# Mutations in a minibinder against hemoglobin from Permianibacter aggregans

The target, hemoglobin from Permianibacter aggregans, had the sequence: MTNACAATGNVLAEKLGRERVARIVHHFYARVREHPRLKVPFLQHVQDWPQHEAIISHFWWVMLGGEKYLDYRYALPSKHHEAGFTPELLQDWLALFNSTLADFLDDEDRAAWMVHAERIGQSLMHFHHHPPSALLLGNLAKEL

The starting minibinder had the sequence: SVEERIKEVIRELKEVRREQRRKVRRTGSEIDKEALDFIESALALALEKLQKVKRGELSEDQEREALAQLQELLFMIKNNFV

This is the structural model for those sequences.
Amino acid sequence: MTNACAATGNVLAEKLGRERVARIVHHFYARVREHPRLKVPFLQHVQDWPQHEAIISHFWWVMLGGEKYLDYRYALPSKHHEAGFTPELLQDWLALFNSTLADFLDDEDRAAWMVHAERIGQSLMHFHHHPPSALLLGNLAKEL
Amino acid sequence: SVEERIKEVIRELKEVRREQRRKVRRTGSEIDKEALDFIESALALALEKLQKVKRGELSEDQEREALAQLQELLFMIKNNFV
């Protein structure tokens, strides 16, 4: 349920609170809309910014160990959604996110949240460049 | 061990994949198909990491990071995607 709680003794979501998480996400997307490269895929795919920000705030809340408060499934990241699947766009996204967190959080909390963001980014980049095939999955699965 | 913990993640991913396949058959929805694609990508990565661990191809730090990455993917799938 809450992986971060067991490992750290403190749940970052509860330390920050829902309003602070939402405020950080809001400021991040305000910066995305003005970023010369990141704005392009996001403006192309996001049509309701308050709704998008509410969904993403909930996503991060849960990832930081918070208890779900929306009955929404979000398939982030998906191969059909924005979120920069080139190495360059991913680095832009991570840098912008990191700088946004630095404006609101001390170094310890910023770094803890960035660990999640970096892992998700690495996984997305891997999936984008290494899509699984039925044959490969079959061969690897036999090693169970 | 890291190997056994990765095997546990793989077993859970296979169960979530099975349940998601049933949901896709029932609904046919694009959101459900996208979640299935993500689960299958995570499973492929987990199997790849398991193979590297078995072959001794990763350092202790790399093994711990691989496990943490896989555990986060499983958590994300179970709490946000399905």

All structures and binding outcomes described here were computed by a model rather than measured.

## Lys7Leu

Lys7Leu left predicted binding unchanged, and the starting design remained the template. Neither lysine nor leucine at this position in the binder's first helix made a lasting contact with the target, so removing the charge probably mattered little to the interface.

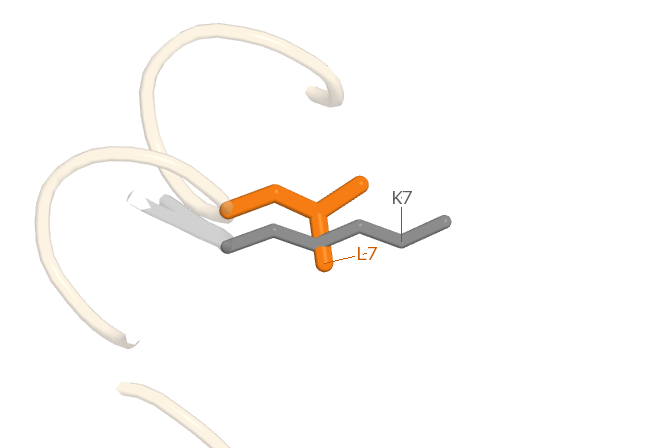
Lys7Leu, with no target residue near enough to draw; in the close-ups the old side chain is gray, the new one orange and the target blue. Each close-up shows one of several predicted models, with close polar atoms joined by dashes; some don't hold up in repeat predictions, and the text doesn't count them.

## Glu72Ala/Asn80Gln

The candidate Glu72Ala/Asn80Gln ranked lower and was discarded. In the binder's third helix, Glu72 had rested against the target's Met63, His116 and Arg119 and hydrogen-bonded to His116, whereas alanine only grazed Arg119. Gln80 reached further than asparagine, adding contacts with the target's Val62, Met63 and Tyr74 and a hydrogen bond to the Phe59 backbone. Losing the acid may have outweighed these gains, although the mutations were not tested separately.

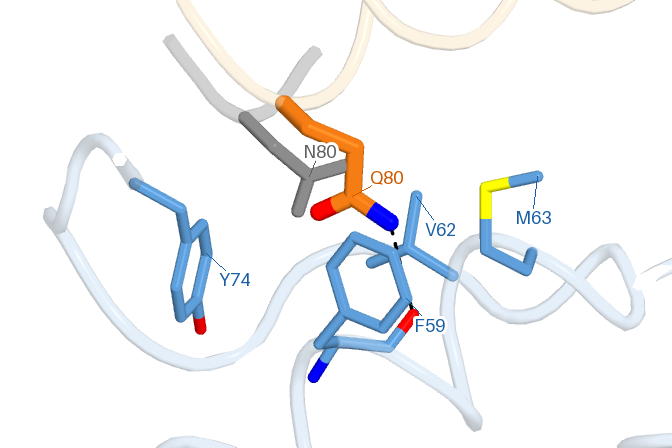
Asn80Gln beside the target's Phe59, Val62, Met63 and Tyr74.

## Glu34Ser

With Glu34Ser, predicted affinity held steady and the template was retained. Glu34, in the second helix, had hydrogen-bonded to the target's Ser78; the shorter serine merely brushed Ala75 and Leu76. The lost bond was apparently dispensable, or was offset by one that appeared between the binder's Glu48 and the target's His126.

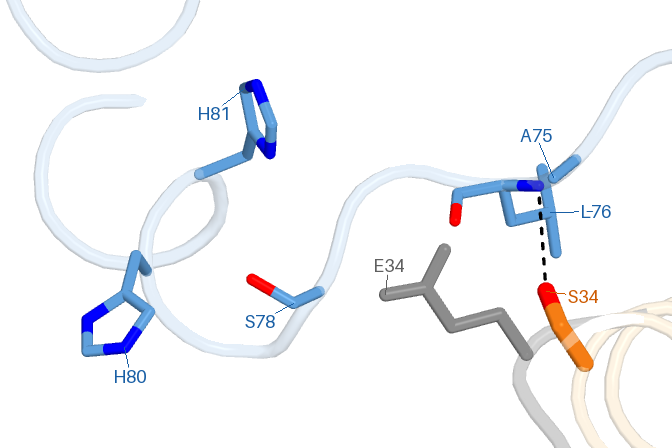
Glu34Ser with the target's Ala75, Leu76, Ser78, His80 and His81.

## Ala68Gly/Asn80Leu

Predicted affinity rose with Ala68Gly/Asn80Leu, which became the new template. Position 68, in the third helix, lay only at the fringe of the target's Arg119, as either alanine or glycine. Near the end of that helix, Asn80 had leaned on the target's Phe59, while leucine nestled among Phe59, Val62, Met63 and Tyr74 and preserved the backbone hydrogen bond to Tyr74.

A nonpolar side chain plausibly suited this hydrophobic patch better than an amide. However, the binder also shifted on the target, with its Phe38 and Phe81 leaving the target's Pro77, and the gain could not be assigned to either mutation alone.

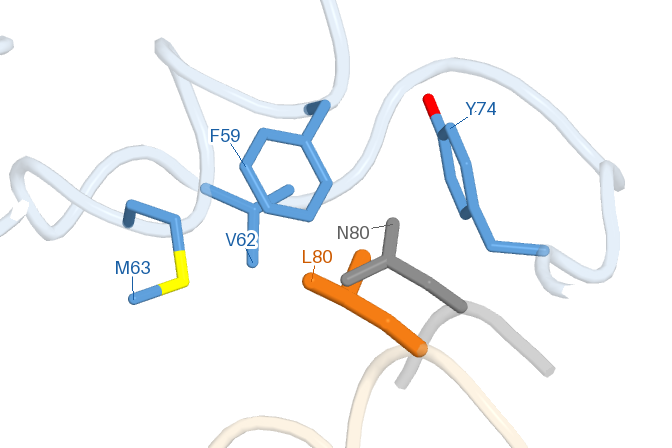
Asn80Leu among the target's Phe59, Val62, Met63 and Tyr74.

## Ile31Val/Phe38Trp

Ile31Val/Phe38Trp ranked level with the template and was not adopted. Both sites lay in the second helix. Valine maintained the isoleucine's contact with the target's Arg73. Phe38 had lain against the target's Phe127 and Leu136; tryptophan kept Phe127, exchanged Leu136 for Leu76 and Leu124, and hydrogen-bonded to the Leu76 backbone. The site seemed to accommodate a larger aromatic ring, without net benefit in this pairing.

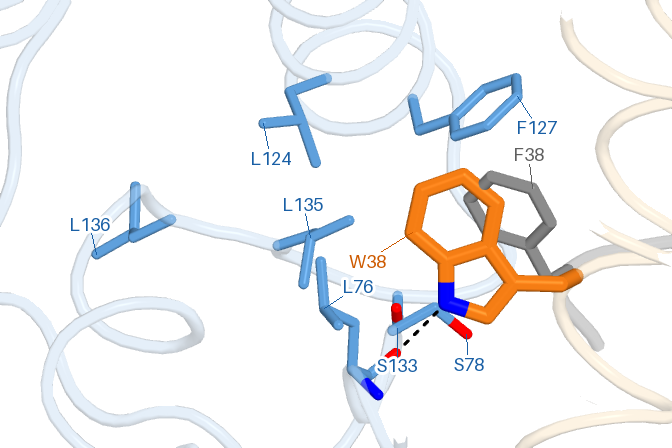
Phe38Trp and surrounding target residues, including Leu76, Leu124, Phe127 and Leu136.

## Ala42Leu

Ala42Leu made the binder less likely to bind, by the model, and was dropped. Like the alanine it replaced in the second helix, leucine had only marginal contact with the target's Phe127. The binder's Phe38 and Phe81 regained the target's Pro77, suggesting that the added bulk had disturbed the fit, but the contacts did not explain the decline.

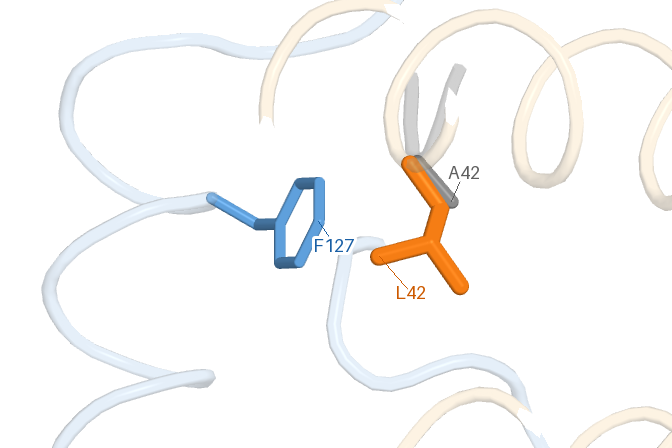
Ala42Leu next to the target's Phe127.

## Asp37Met/Leu45Ser

The modelled interface deteriorated with Asp37Met/Leu45Ser, so the template stood. Position 37, in the second helix, was peripheral: aspartate skimmed the target's Pro132 and Ser133, and methionine only Pro132. Further along the helix, Leu45 had covered the rings of the target's His126 and Phe127, whereas serine scarcely reached His126. Removing this nonpolar cover was the likelier cause, though it was not isolated.

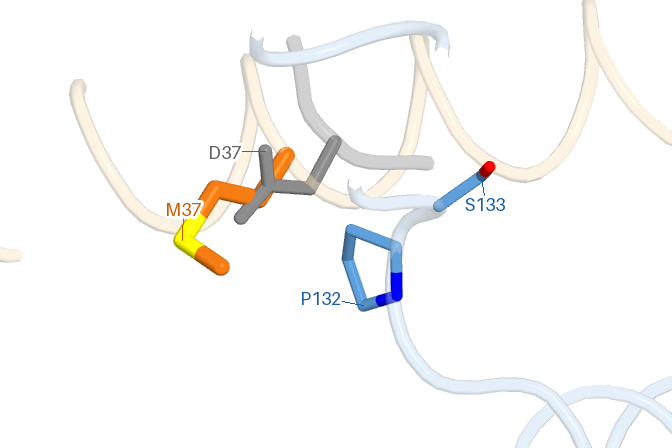
Asp37Met near the target's Pro132 and Ser133.

## Ala35Met

Predicted binding was reduced by Ala35Met, which was not kept. The alanine, in the second helix, had lightly touched the target's Arg73. Methionine found no stable partner, and the binder's Ile31 lost its own contact with Arg73. The longer side chain may have unsettled the approach to this target loop.

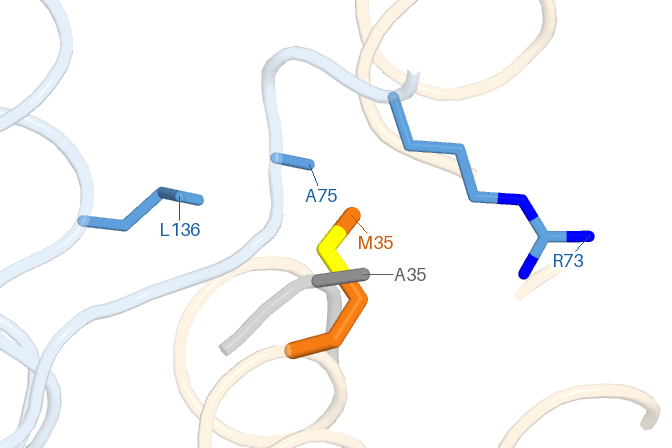
Ala35Met with the target's Arg73, Ala75 and Leu136.

## Glu72Leu/Phe81Tyr

Predicted affinity fell sharply with Glu72Leu/Phe81Tyr, and the candidate was rejected. In the template, Glu72 formed a hydrogen bond to the target's His116 and a salt bridge with Arg119. Leucine lay against the target's Met63, Arg119 and Ile120 but could make neither polar interaction. Tyr81, near the binder's C-terminus, retained the phenylalanine's contacts with the target's Arg73 and Tyr74 and added Leu76. As with alanine earlier, the result suggested that position 72 needed its acid, although a cost from the tyrosine could not be excluded.

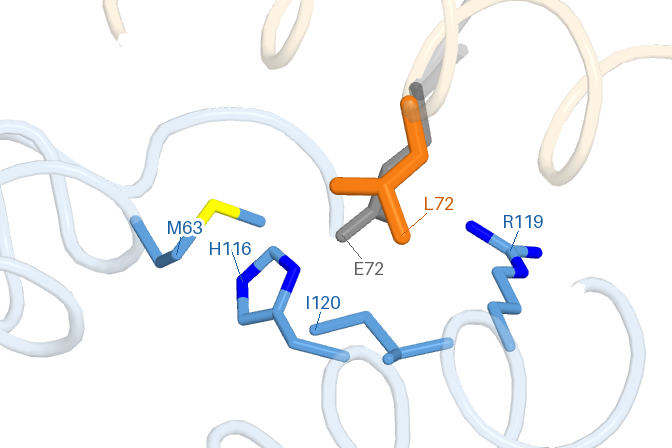
Glu72Leu facing the target's Met63, His116, Arg119 and Ile120.

## Asp37Glu

Asp37Glu had no appreciable effect on predicted binding and was not carried forward. Glutamate preserved the charge but lost the aspartate's faint contacts with the target's Pro132 and Ser133, which evidently contributed little.

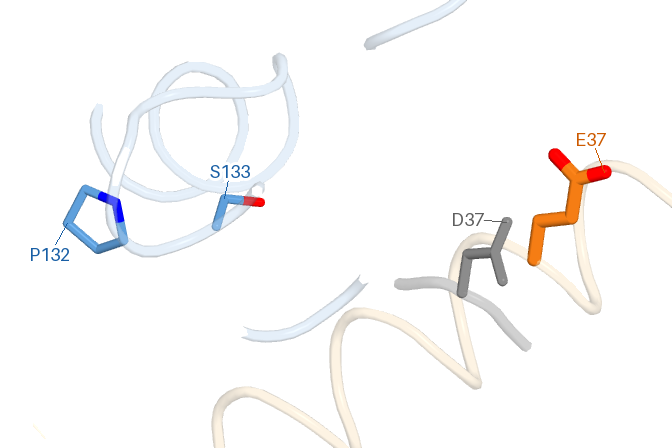
Asp37Glu near the target's Pro132 and Ser133.

## Glu30Gln/Leu80Phe

By the model, Glu30Gln/Leu80Phe was about as likely to bind as the template, which stayed in place. Neither residue at position 30, in the second helix, engaged the target consistently. Phe80 occupied the same patch as leucine, formed by the target's Phe59, Val62, Met63 and Tyr74, and kept the backbone hydrogen bond. An aromatic ring thus appeared to be an acceptable alternative there.

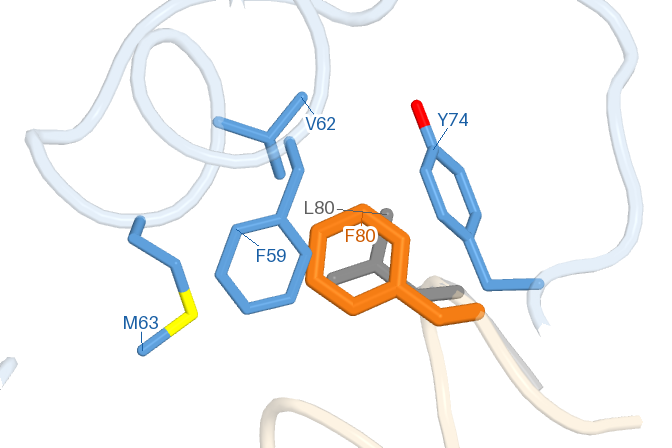
Leu80Phe among the target's Phe59, Val62, Met63 and Tyr74.

## Asp37Asn

The ranking was essentially unaltered by Asp37Asn, and aspartate was retained. The neutral amide gave up the slight contacts with the target's Pro132 and Ser133 and formed no lasting new ones. Together with the glutamate variant, this implied that neither charge nor exact length mattered much at position 37.

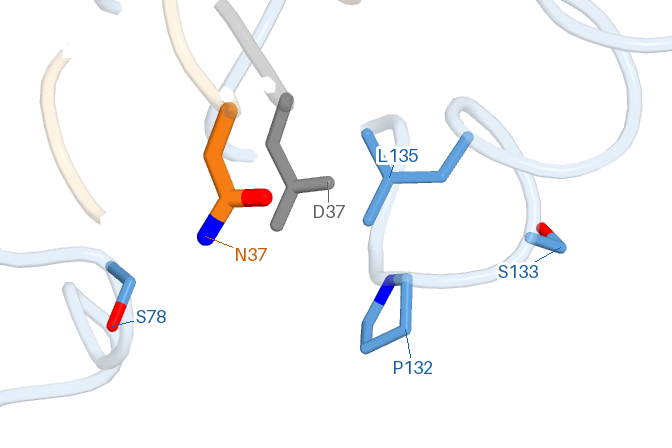
Asp37Asn with the target's Ser78, Pro132, Ser133 and Leu135.

## Glu48Lys/Leu80Met

Glu48Lys/Leu80Met ranked below the template and was set aside. Glu48, in the second helix, had just reached the target's His126, and lysine lost that contact. Met80 reproduced the leucine's contacts with the target's Phe59, Val62, Met63 and Tyr74. The charge reversal or the greater flexibility of methionine might have been responsible, but such similar contacts could not settle the question.

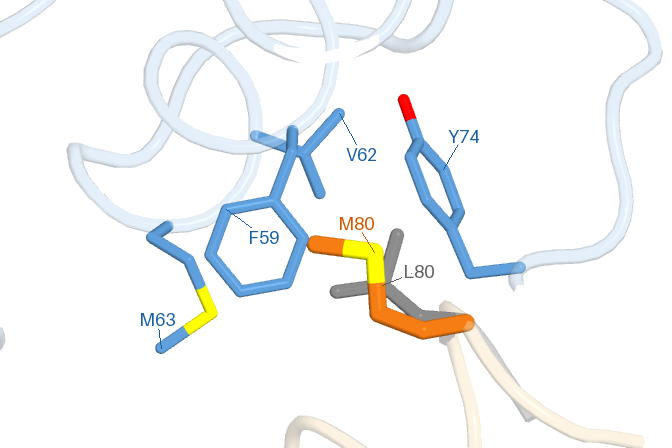
Leu80Met among the target's Phe59, Val62, Met63 and Tyr74.

## Phe38Met

With Phe38Met, predicted binding was greatly reduced, and the mutation was discarded. Phenylalanine had sat against the target's Phe127 and Leu136, but with methionine the model could no longer place the binder reliably, so no new contacts could be described. Since tryptophan had been tolerated, this position probably required a broad, rigid aromatic ring rather than hydrophobicity alone.

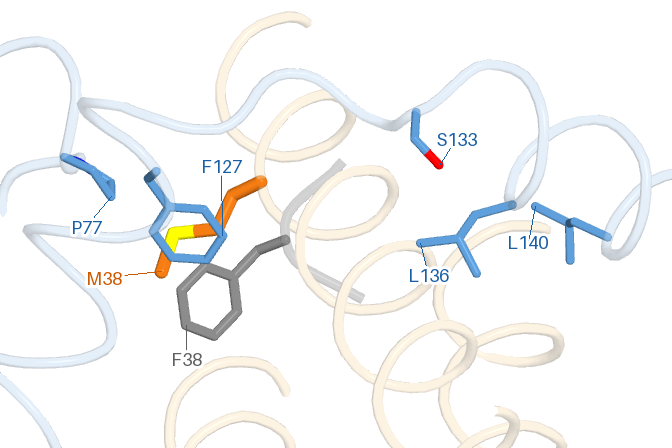
Phe38Met with the target's Pro77, Phe127, Ser133, Leu136 and Leu140.

## Glu72Asp

Glu72Asp improved predicted binding and was incorporated into the template. Aspartate kept the hydrogen bond to the target's His116, the salt bridge with Arg119 and the contact with Met63, while lying less closely along His116 and Arg119. No new interaction accounted for the gain. One possibility was that the shorter side chain presented the same carboxylate with less flexibility to lose on binding.

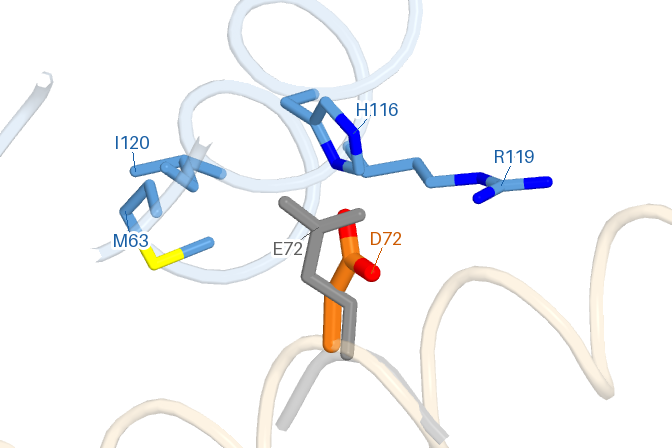
Glu72Asp facing the target's Met63, His116, Arg119 and Ile120.

## Gln20Glu

Predicted affinity neither rose nor fell appreciably with Gln20Glu, which was not retained. In the first helix, glutamate turned a glancing contact with the target's Arg73 into a salt bridge, while the binder's Glu40 lost touch with the target's Pro132. Arg73 was already paired with the binder's Asp32, so another acid may have had little to add.

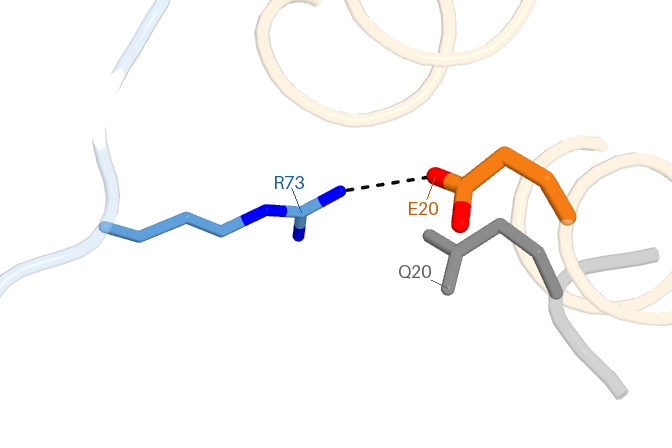
Gln20Glu beside the target's Arg73.

## Glu40Arg/Leu80Glu

The candidate Glu40Arg/Leu80Glu was less likely to bind, according to the model, and the template was kept. In the second helix, arginine loosened the contact that Glu40 had made with the target's Pro132. Glu80 abandoned the leucine's hydrophobic patch and instead hydrogen-bonded to the backbone of the target's Tyr74 and Ala75. The binder's Ile31 and Asp32 switched from the target's Arg73 to Tyr74, breaking the salt bridge. A charge was probably ill suited to the nonpolar site, although Arg40 may have contributed.

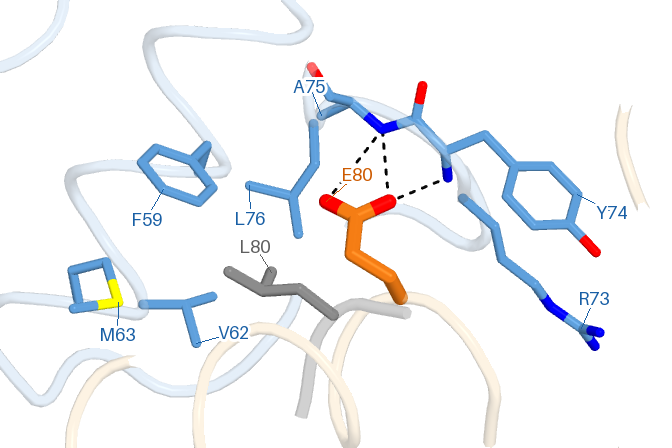
Leu80Glu with the target's Phe59, Val62, Met63 and the loop from Arg73 to Leu76.

## Ser41Gly/Asp72Asn

Ser41Gly/Asp72Asn lowered predicted affinity and was not adopted. Ser41, in the second helix, had fitted against the target's Phe127 and Pro132; glycine barely reached Phe127, and the binder's Leu45 also lost that ring. Asn72 still touched the target's Arg119 but lacked the salt bridge, the His116 hydrogen bond and the Met63 contact. Either mutation could have been costly, though the result was again consistent with a need for negative charge at position 72.

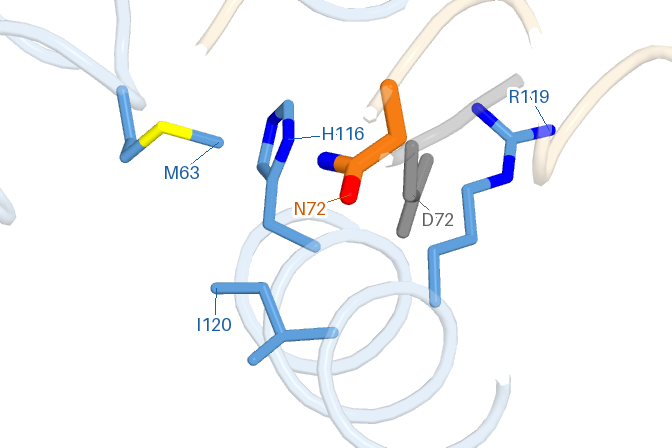
Asp72Asn facing the target's Met63, His116, Arg119 and Ile120.

## The final design and what the target favored

The best design, Ala68Gly/Glu72Asp/Asn80Leu, ranked far above the starting minibinder and had a confidently predicted interface.

Its sequence was: SVEERIKEVIRELKEVRREQRRKVRRTGSEIDKEALDFIESALALALEKLQKVKRGELSEDQEREALGQLQDLLFMIKNLFV

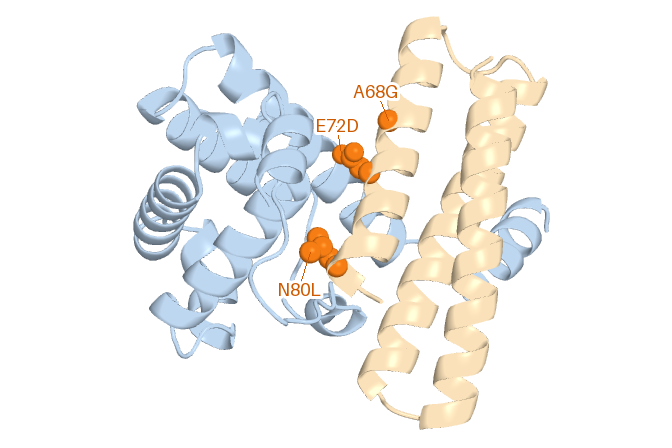
The final complex, with the target pale blue, the binder pale orange and the side chains that differ from the start as orange spheres.

The predictions favored an acid at binder position 72, preferably aspartate, facing the target's His116 and Arg119, and an aromatic ring at position 38 against the target's Phe127. At position 80 they favored leucine or phenylalanine in the patch formed by the target's Phe59, Val62, Met63 and Tyr74, with the binder's Leu45 and Ser41 retained beside the target's Phe127; this evidence came from paired mutations. The binder's Leu73, Phe75 and Met76 supplied further nonpolar contacts, and its Asp32 and Glu65 paired with the target's Arg73 and Arg119, but these were never varied.

Binder positions 7, 20, 34 and 37 tolerated substitution without predicted gain. The model disfavored methionine at 38 and bulky replacements for the alanines at 35 and 42. It also ranked lower every candidate that removed the acid at 72, put serine at 45 or placed a charge at 80, although each of those carried a second mutation.